# Nanobody variants against a bacterial 4-carboxymuconolactone decarboxylase

The target was a bacterial 4-carboxymuconolactone decarboxylase, or possibly one domain of it. The site lay mainly on its N-terminal helices and a loop between them, a surface rich in charged side chains.

Target sequence: MSDDLKEKTRKTAELLFRGVDTSEGGDALWRQFDKELAKEISMFYTGRLYSREVLSQKQRELCVVAALTVLNRAEELRLHIHAARNVGATREEIAEVIFQMLVYGGAPVMVEGLKVAKRVLQERGEWKE

Starting nanobody (VHH, 124 residues): QVQLQESGGGLVQTGGSLRLSCKASGRTSIIAVMAWSRQAPGKQREFVASINSSGDLTYYSGSVKGRFTVSRDNAKETVYLQMNDLKPEDSAVYYCAADFLIFGRKDVEYFDYWGRGTQVTVSS

Modelled complex:
């Protein structure tokens, strides 16, 4: 297992999740069940897949927000809206993507996505009442 | 490969202070988080404190919060544990640990890299 891939994993995760408490996230849970498999999954997922440059990180995270909205995965969506903000997606761009999911997931899915986006903006101190 | 070397342990009286150091060497660019753990004779190893590579996220166990401070010196690749108001129950071997994944910082037992430990003894 290459130390170069470990370094890429660390740097990519830091770029996406700087300032975000991920200690309760899925990757931490995987480690509790199987440390070595969790390590391999994290290096492939974050280190190899999320570090590719065909899409910018902003483009990638907006695609992820769309997918997680339709799949109605609120906690994973929360983490990736944080990541989208960290890599330069605006709140307007994030909201636009979620609104578009009305067509593919229906209004309840879109509304849950907007609730998660509002929560993330509040957590970041970026929601003005 | 990452190597971790602790220093600064010793004997101190109740109420005293010590500062532990952990110097990282080797491929330090892979380190996302560093942590301190401790183990007293006959007891389970327990988490003490952690700090991420940028230094902006720190965590403490309830037993040391308010008395211990973790910090880092980026230029020296060194993490410190300032231990104040020491009590006999703080006596243990203190280990430095590091990992390339930040997602387990509370569960230090899953970290990949470990130092050899430094003894802290707090006398009554």
């Amino acid at each position: 297992m290459s130390d170069d891939l470990k370094e890429k994993t660390r740097k990519t995760a830091e770029l996406l999740f700087r300032g975000v408490d991920t200690s309760e996230g899925g990757d931490a849970l995987w480690r509790q069940f199987d440390k070595e498999l969790a390590k391999e999954i994290s290096m492939f997922y974050t280190g190899r897949l999320y570090s590719r440059e065909v899409l910018s990180q902003k483009q990638r995270e907006l695609c992820v927000v769309a997918a997680l909205t339709v799949l109605n995965r609120a906690e994973e969506l929360r983490l990736h809206i944080h990541a989208a903000r960290n890599v330069g997606a605006t709140r307007e761009e994030i909201a636009e993507v979620i609104f578009q999911m009305l067509v593919y997931g229906g209004a309840p899915v879109m509304v849950e996505g907007l609730k998660v986006a509002k929560r993330v903006l509040q957590e970041r101190g970026e929601w003005k009442e | 490969q990452v190597q971790l070397q602790e220093s600064g342990g010793g004997l101190v009286q109740t109420g005293g202070s010590l500062r532990l150091s952990c110097k990282a060497s080797g491929r330090t660019s892979i380190i996302a988080v560093m942590a301190w753990s401790r183990q007293a004779p006959g007891k389970q190893r327990e988490f003490v404190a952690s700090i991420n590579s940028s230094g902006d996220l720190t965590y403490y166990s309830g037993s040391v919060k308010g008395r211990f401070t973790v910090s880092r010196d980026n230029a020296k690749e060194t993490v410190y544990l300032q231990m104040n108001d020491l009590k006999p129950e703080d006596s243990a071997v203190y280990y430095c640990a590091a990992d390339f994944l930040i997602f387990g910082r509370k569960d230090v037992e899953y970290f990949d890299y470990w130092g050899r430990g430094t003894q802290v003894t707090v006398s009554s």

Residues were numbered sequentially along each chain, not by an antibody scheme. All structures and outcomes were computed predictions of the binding interface, not measurements. Each variant carried binder mutations made on the template, the best design up to that point, and was compared with it.

## CDR1 and the neighbouring loops

The first variant was L57N+D99T. In the starting design, CDR2 Leu57 grazed the target's Val20, and CDR3 Asp99 formed a salt bridge with its Arg31. The predicted binding outlook was neutral, and the template was kept. Neither new residue held a steady contact, but binder Asp107 took up a salt bridge with Arg31, which may have compensated.

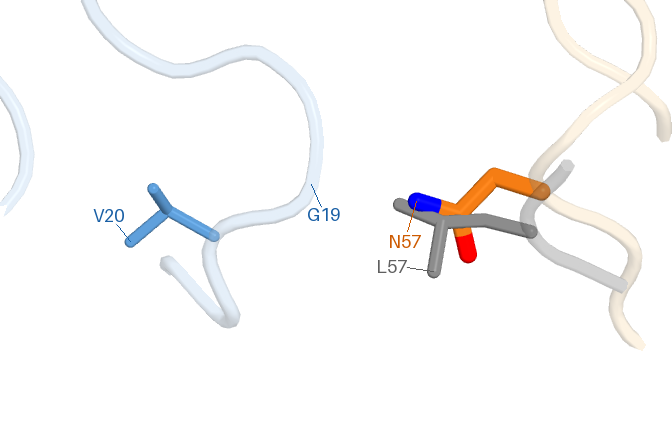
L57N near target Gly19 and Val20, with the old side chain in gray, the new one in orange and target residues in blue. Dashes in these pictures mark polar contacts in a single prediction; the text counts only contacts that most of the models share.

I30D+D99T again replaced Asp99, together with CDR1 Ile30, which rested against the target's Lys6 and Glu7. Relative to the template, the computed outcome was a loss. Thr99 made no lasting contact, and Asp30 sat close to the target's acidic Asp3 and Glu7. Since D99T had been tolerated in the previous pairing, charge repulsion at position 30 was the likelier cause.

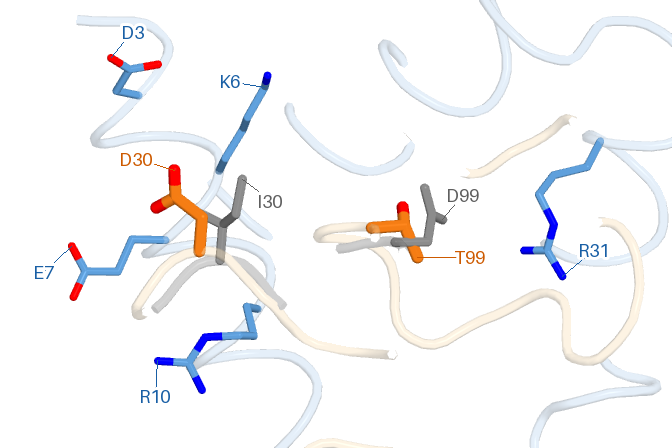
I30D+D99T with target Asp3, Lys6, Glu7, Arg10 and Arg31.

I31E+F111W changed two peripheral residues: CDR1 Ile31 brushed the target's Arg10, and CDR3 Phe111 lightly touched its Arg31 and Lys35. The variant was predicted to be affinity-lowering. It could not be placed reliably on the target, so contacts offered no explanation and the two mutations could not be separated.

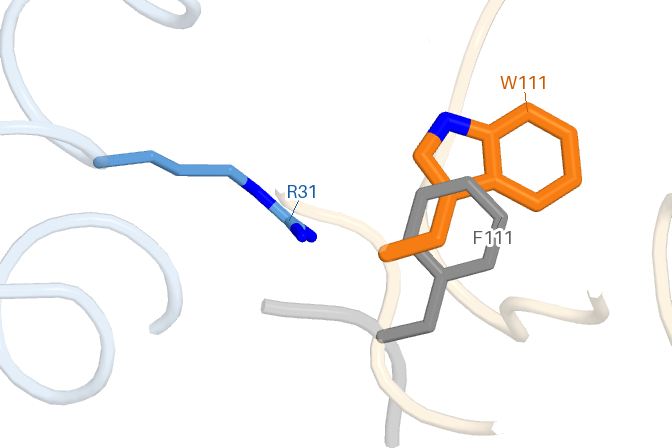
F111W beside target Arg31.

I30D+D112Q replaced Ile30, next to the target's Lys6 and Glu7, and CDR3 Asp112, which formed salt bridges with its Lys35 and Lys39. Affinity was estimated to be far below the template's. No dependable binding geometry emerged. The drop exceeded that of I30D+D99T, suggesting that removing the charge facing the lysines added to the penalty.

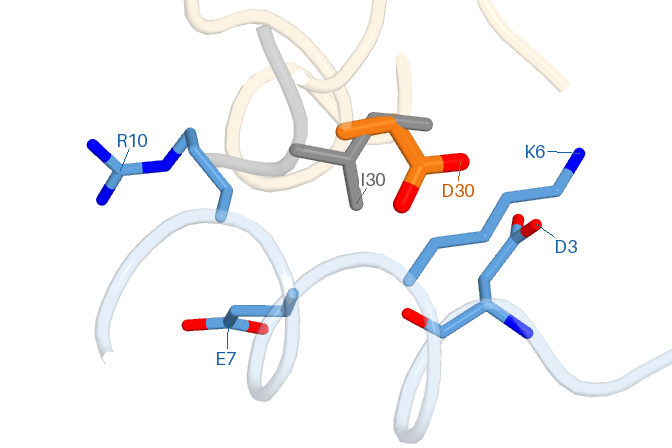
I30D, overlaid on the earlier design's pose, with target Asp3, Lys6, Glu7 and Arg10.

## CDR3 side chains and the charged helices

In F103Y+F111Q, the replaced CDR3 residues were Phe103, which lay against the target's Thr22 and Asp27, and the lightly engaged Phe111. With these mutations, the nanobody was expected to bind about as well as before. Tyr103 contacted the target's Asp27, Ala28 and Arg31, with a backbone hydrogen bond to Arg31, while Gln111 only skimmed Lys39. The salt bridges from binder Arg105 to target Asp21 and from binder Lys106 to target Glu24 disappeared, apparently at little net cost.

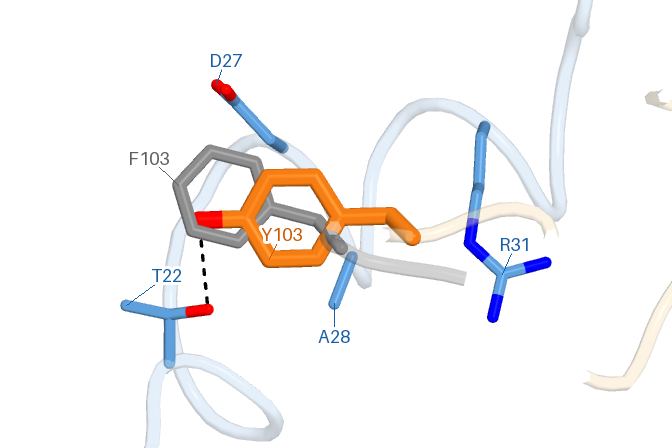
F103Y with target Thr22, Asp27, Ala28 and Arg31.

R27K+D112R altered two charged contacts. CDR1 Arg27 leaned on the target's Asp3 and paired with its Asp4 and Glu7, while binder Asp112 paired with Lys35 and Lys39. Against the template, the variant was predicted to be a much weaker binder. Its placement was uncertain. R27K preserved charge, whereas D112R would put a positive group opposite the target's lysines, making the reversal the more plausible cause.

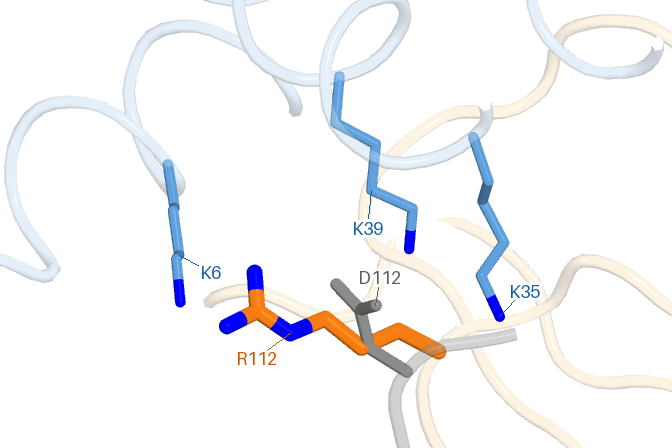
D112R with target Lys6, Lys35 and Lys39.

R27H+R105L removed Arg27 from the target's acidic N-terminus and CDR3 Arg105 from its salt bridge with Asp21. The modelled outlook for binding was neutral. His27 hydrogen-bonded to the target's Asp3 and Glu7, Leu105 grazed Ser23, and binder Asp56 gained a hydrogen bond to the Gly19 backbone. Hydrogen bonding thus appeared able to stand in for a full positive charge at position 27.

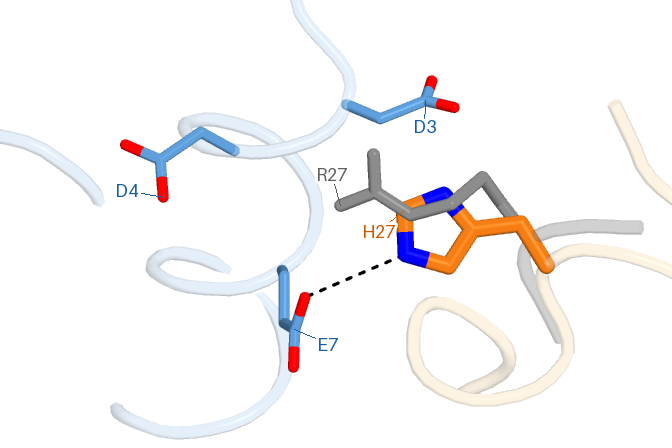
R27H with target Asp3, Asp4 and Glu7.

F100W+R105L combined the same Arg105 replacement with a change to CDR3 Phe100, which nestled among the target's Lys6, Thr9, Lys39 and Met43. The computed result was essentially a tie with the template. Trp100 retained all of those partners, and Leu105 had no stable contact. This recess, presumably lined by methionine and the aliphatic stems of the lysines, seemed to have room for a larger ring.

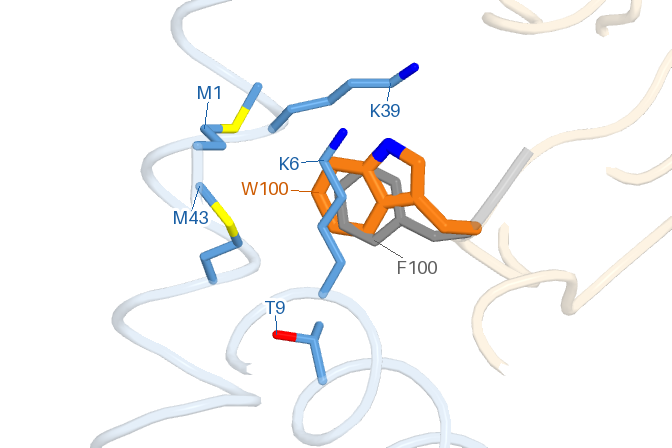
F100W with target Met1, Lys6, Thr9, Lys39 and Met43.

F100D+L101R placed charges at Phe100, in that recess, and at Leu101, which lay against the target's Arg31 and Ser42. The variant was classed as strongly affinity-lowering in the prediction. No reliable complex was obtained. Aspartate would forfeit the ring's nonpolar packing, and arginine could repel the target's Arg31, so either mutation or both may have been responsible.

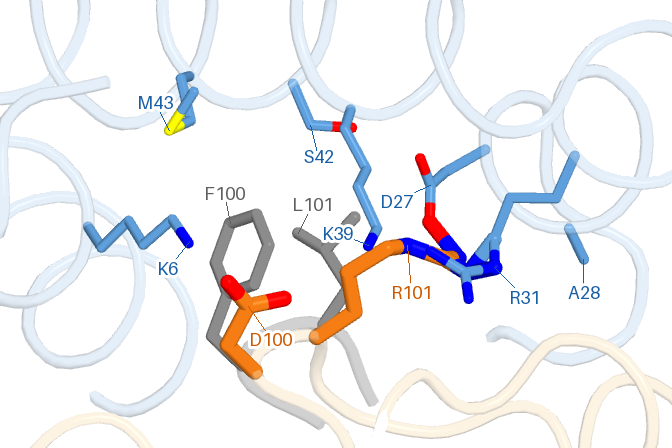
F100D+L101R with target Lys6, Asp27, Ala28, Arg31, Lys39, Ser42 and Met43.

## Aromatic positions and their surroundings

F103P+Y113F replaced Phe103, beside the target's Thr22 and Asp27, and CDR3 Tyr113, which hydrogen-bonded to its Lys6. The estimated affinity fell below that of the template. Pro103 made only glancing contact with the target's Ser23, Ala28 and Arg31, and Phe113, lacking the hydroxyl, had no steady partner. Lost packing, a constrained backbone and the missing hydrogen bond could each have contributed.

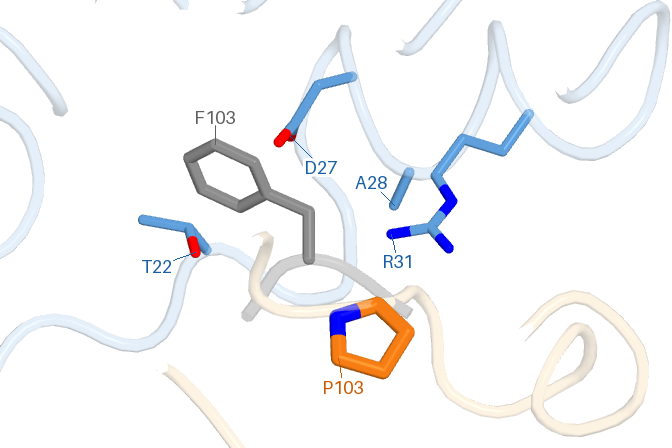
F103P with target Thr22, Asp27, Ala28 and Arg31.

F103Y+D107N changed Phe103 again, along with CDR3 Asp107, which lay at the fringe of the target's Gln32. Given this pair, the nanobody was predicted to bind much as the template did. Tyr103 once more settled against the target's Asp27, Ala28 and Arg31, and Asn107 made no persistent contact. Tyrosine appeared to be an adequate substitute at 103, and the charge at 107 seemed dispensable.

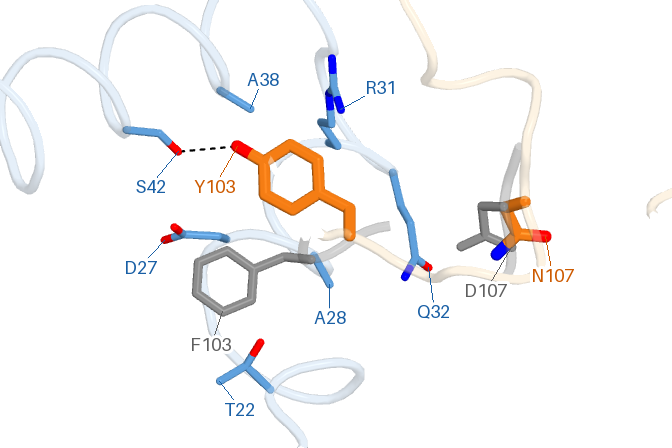
F103Y+D107N with target Thr22, Asp27, Ala28, Arg31 and Gln32.

I30Y+F100M exchanged two hydrophobic residues flanking the target's Lys6: Ile30 also touched Glu7, and Phe100 also touched Thr9, Lys39 and Met43. The variant was modelled as by far the weaker binder. Its position on the target was unresolved. Tyrosine may have been too bulky at 30, or methionine a poor replacement for a flat ring at 100; hydrophobic character alone did not seem to suffice.

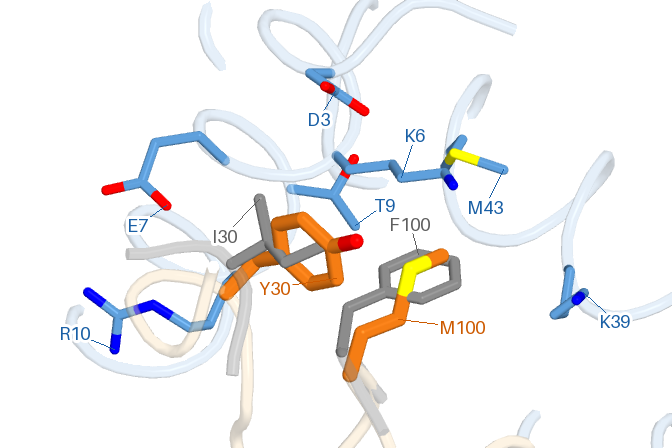
I30Y+F100M with target Asp3, Lys6, Glu7, Thr9, Arg10, Lys39 and Met43.

S29R+F111Y replaced the peripheral Phe111 and CDR1 Ser29, which hydrogen-bonded to the target's Glu7 and, through its backbone, to Arg10. The computed binding outlook was little changed. Arg29 formed a salt bridge with Glu7 and kept the backbone bond, while Tyr111 brushed the target's Lys35. Trading a hydrogen bond for a probably exposed ion pair brought no evident benefit.

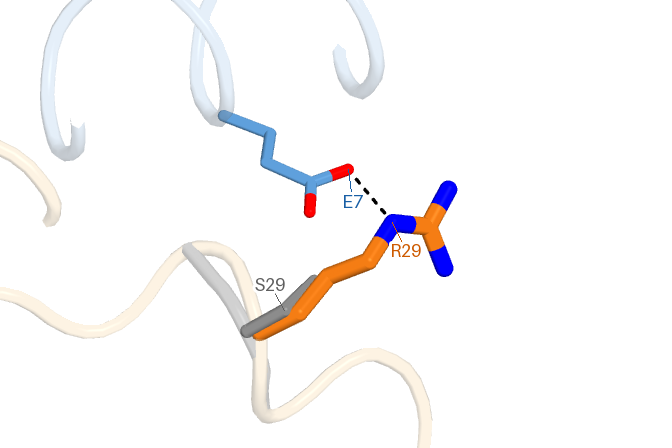
S29R beside target Glu7.

F100Y+F103L changed both Phe100, in the recess by the target's Met43, and Phe103, against its Thr22 and Asp27. The predicted outcome was a loss relative to the template. Tyr100 kept the target's Lys6, Lys39 and Met43 but not Thr9, and Leu103 contacted only Arg31. Because tryptophan had been tolerated at 100, size was an unlikely cause; the added hydroxyl there or the missing ring at 103 was more plausible.

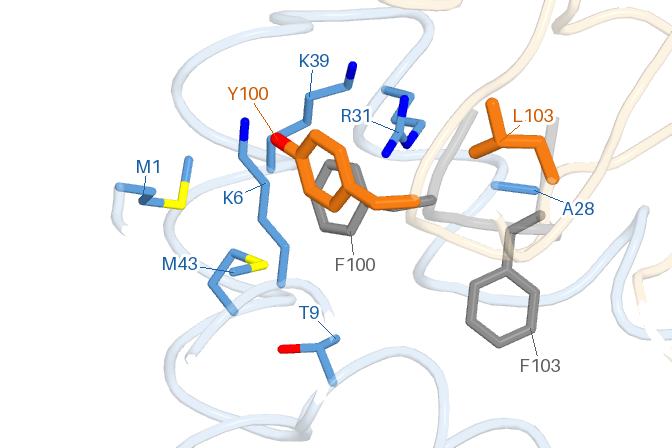
F100Y+F103L with target Lys6, Thr9, Ala28, Arg31, Lys39 and Met43.

## CDR2 and the CDR3 tip

S53W+D107L replaced CDR2 Ser53, which hydrogen-bonded to the target's Glu14, and Asp107, in marginal contact with its Gln32. The variant was predicted to be affinity-enhancing and became the template. Trp53 held no steady contact, but Leu107 packed against the target's Ala28 and Gln32, and binder Phe111 gained a backbone hydrogen bond to Lys35. Nonpolar contact at 107 was a plausible explanation, given that asparagine there had shown no benefit, although neither mutation was tested alone.

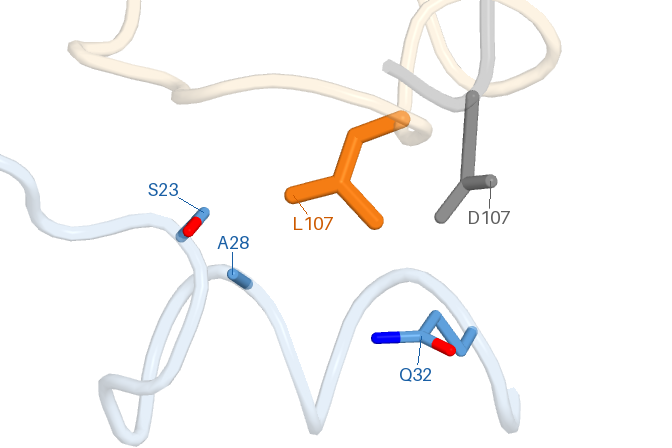
D107L with target Ser23, Ala28 and Gln32.

L57N+R105S was made on this new template, in which Leu57 lay against the target's Gly19 and Val20 and Arg105 had no stable partner. Estimated affinity rose above the template's, and both mutations were carried forward. Asn57 hydrogen-bonded to the target's Val20 backbone, and Ser105 formed side-chain and backbone hydrogen bonds with Thr22. Binder Tyr59 also engaged Thr22 and Ser23, although Leu107 lost Ala28. Small polar residues probably let the binder fit the target's loop more closely. L57N had earlier been part of a neutral pair, so the gain may have depended on Ser105 or on the new template.

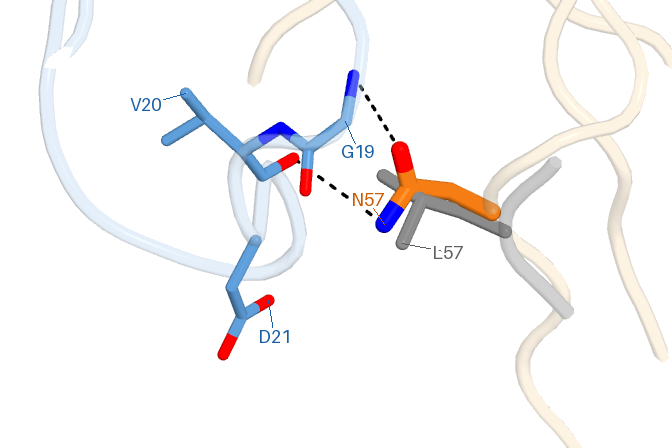
L57N with target Gly19, Val20 and Asp21.

S105D+L107M replaced Ser105, bonded to the target's Thr22, and Leu107, resting on its Gln32. With these changes, the nanobody was expected to bind far worse, and the template was kept. Met107 preserved the Gln32 contact, but Asp105 had no steady partner, and binder Tyr59 and Ile102 also lost their hydrogen bonds to Thr22. This pointed to position 105, where a carboxylate might be repelled by the target's Asp21 and Glu24.

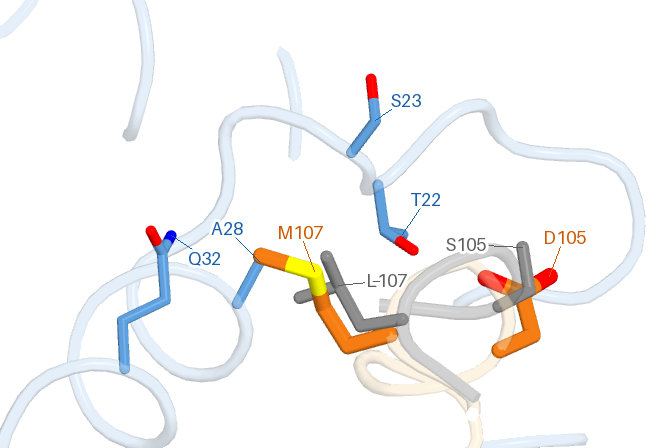
S105D+L107M with target Thr22, Ser23, Ala28 and Gln32.

## The complete interface

The best design carried S53W+L57N+R105S+D107L. It was predicted to bind far better than the starting nanobody, with moderate confidence in the modelled interface.

Final sequence: QVQLQESGGGLVQTGGSLRLSCKASGRTSIIAVMAWSRQAPGKQREFVASINWSGDNTYYSGSVKGRFTVSRDNAKETVYLQMNDLKPEDSAVYYCAADFLIFGSKLVEYFDYWGRGTQVTVSS

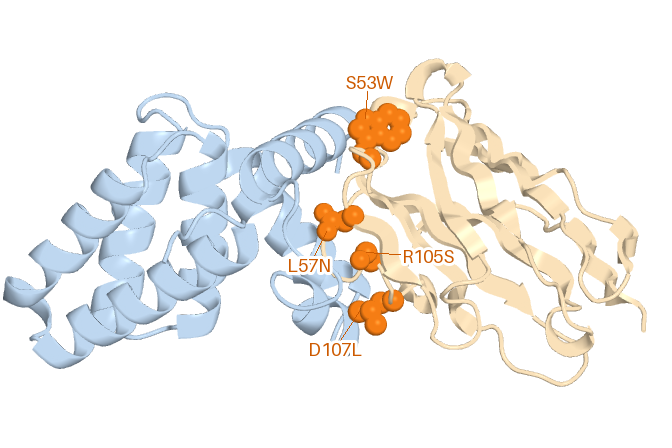
The final complex, with the target in pale blue, the binder in pale orange and side chains that differ from the start as orange spheres.

The predictions favored a CDR3 with phenylalanine or tryptophan at 100, between the target's Lys6, Thr9, Lys39 and Met43, and with leucine retained at 101. Position 103 appeared to need an aromatic ring; in the final model, Phe103 reached the target's Phe17, Thr22, Gly25, Gly26 and Leu79. Aspartate was favored at 112, opposite Lys35 and Lys39. In CDR1, the preferred pattern was isoleucine at 30, with hydrogen-bond donors at 27 and 29 facing the target's acidic first helix.

The predicted gains came with small, neutral hydrogen-bonding residues, Asn57 and Ser105, along the target's loop from Gly19 to Ser23, and with Leu107 against Gln32, introduced alongside Trp53, which ultimately touched Glu14. The starting salt bridges to the target's Asp21 and Glu24 appeared expendable.

The predictions argued against acidic residues at binder positions 30 and 105, loss or reversal of the charge at 112, and non-aromatic residues at 100 or 103. Every mutation was tested as part of a pair, so these preferences remained inferences.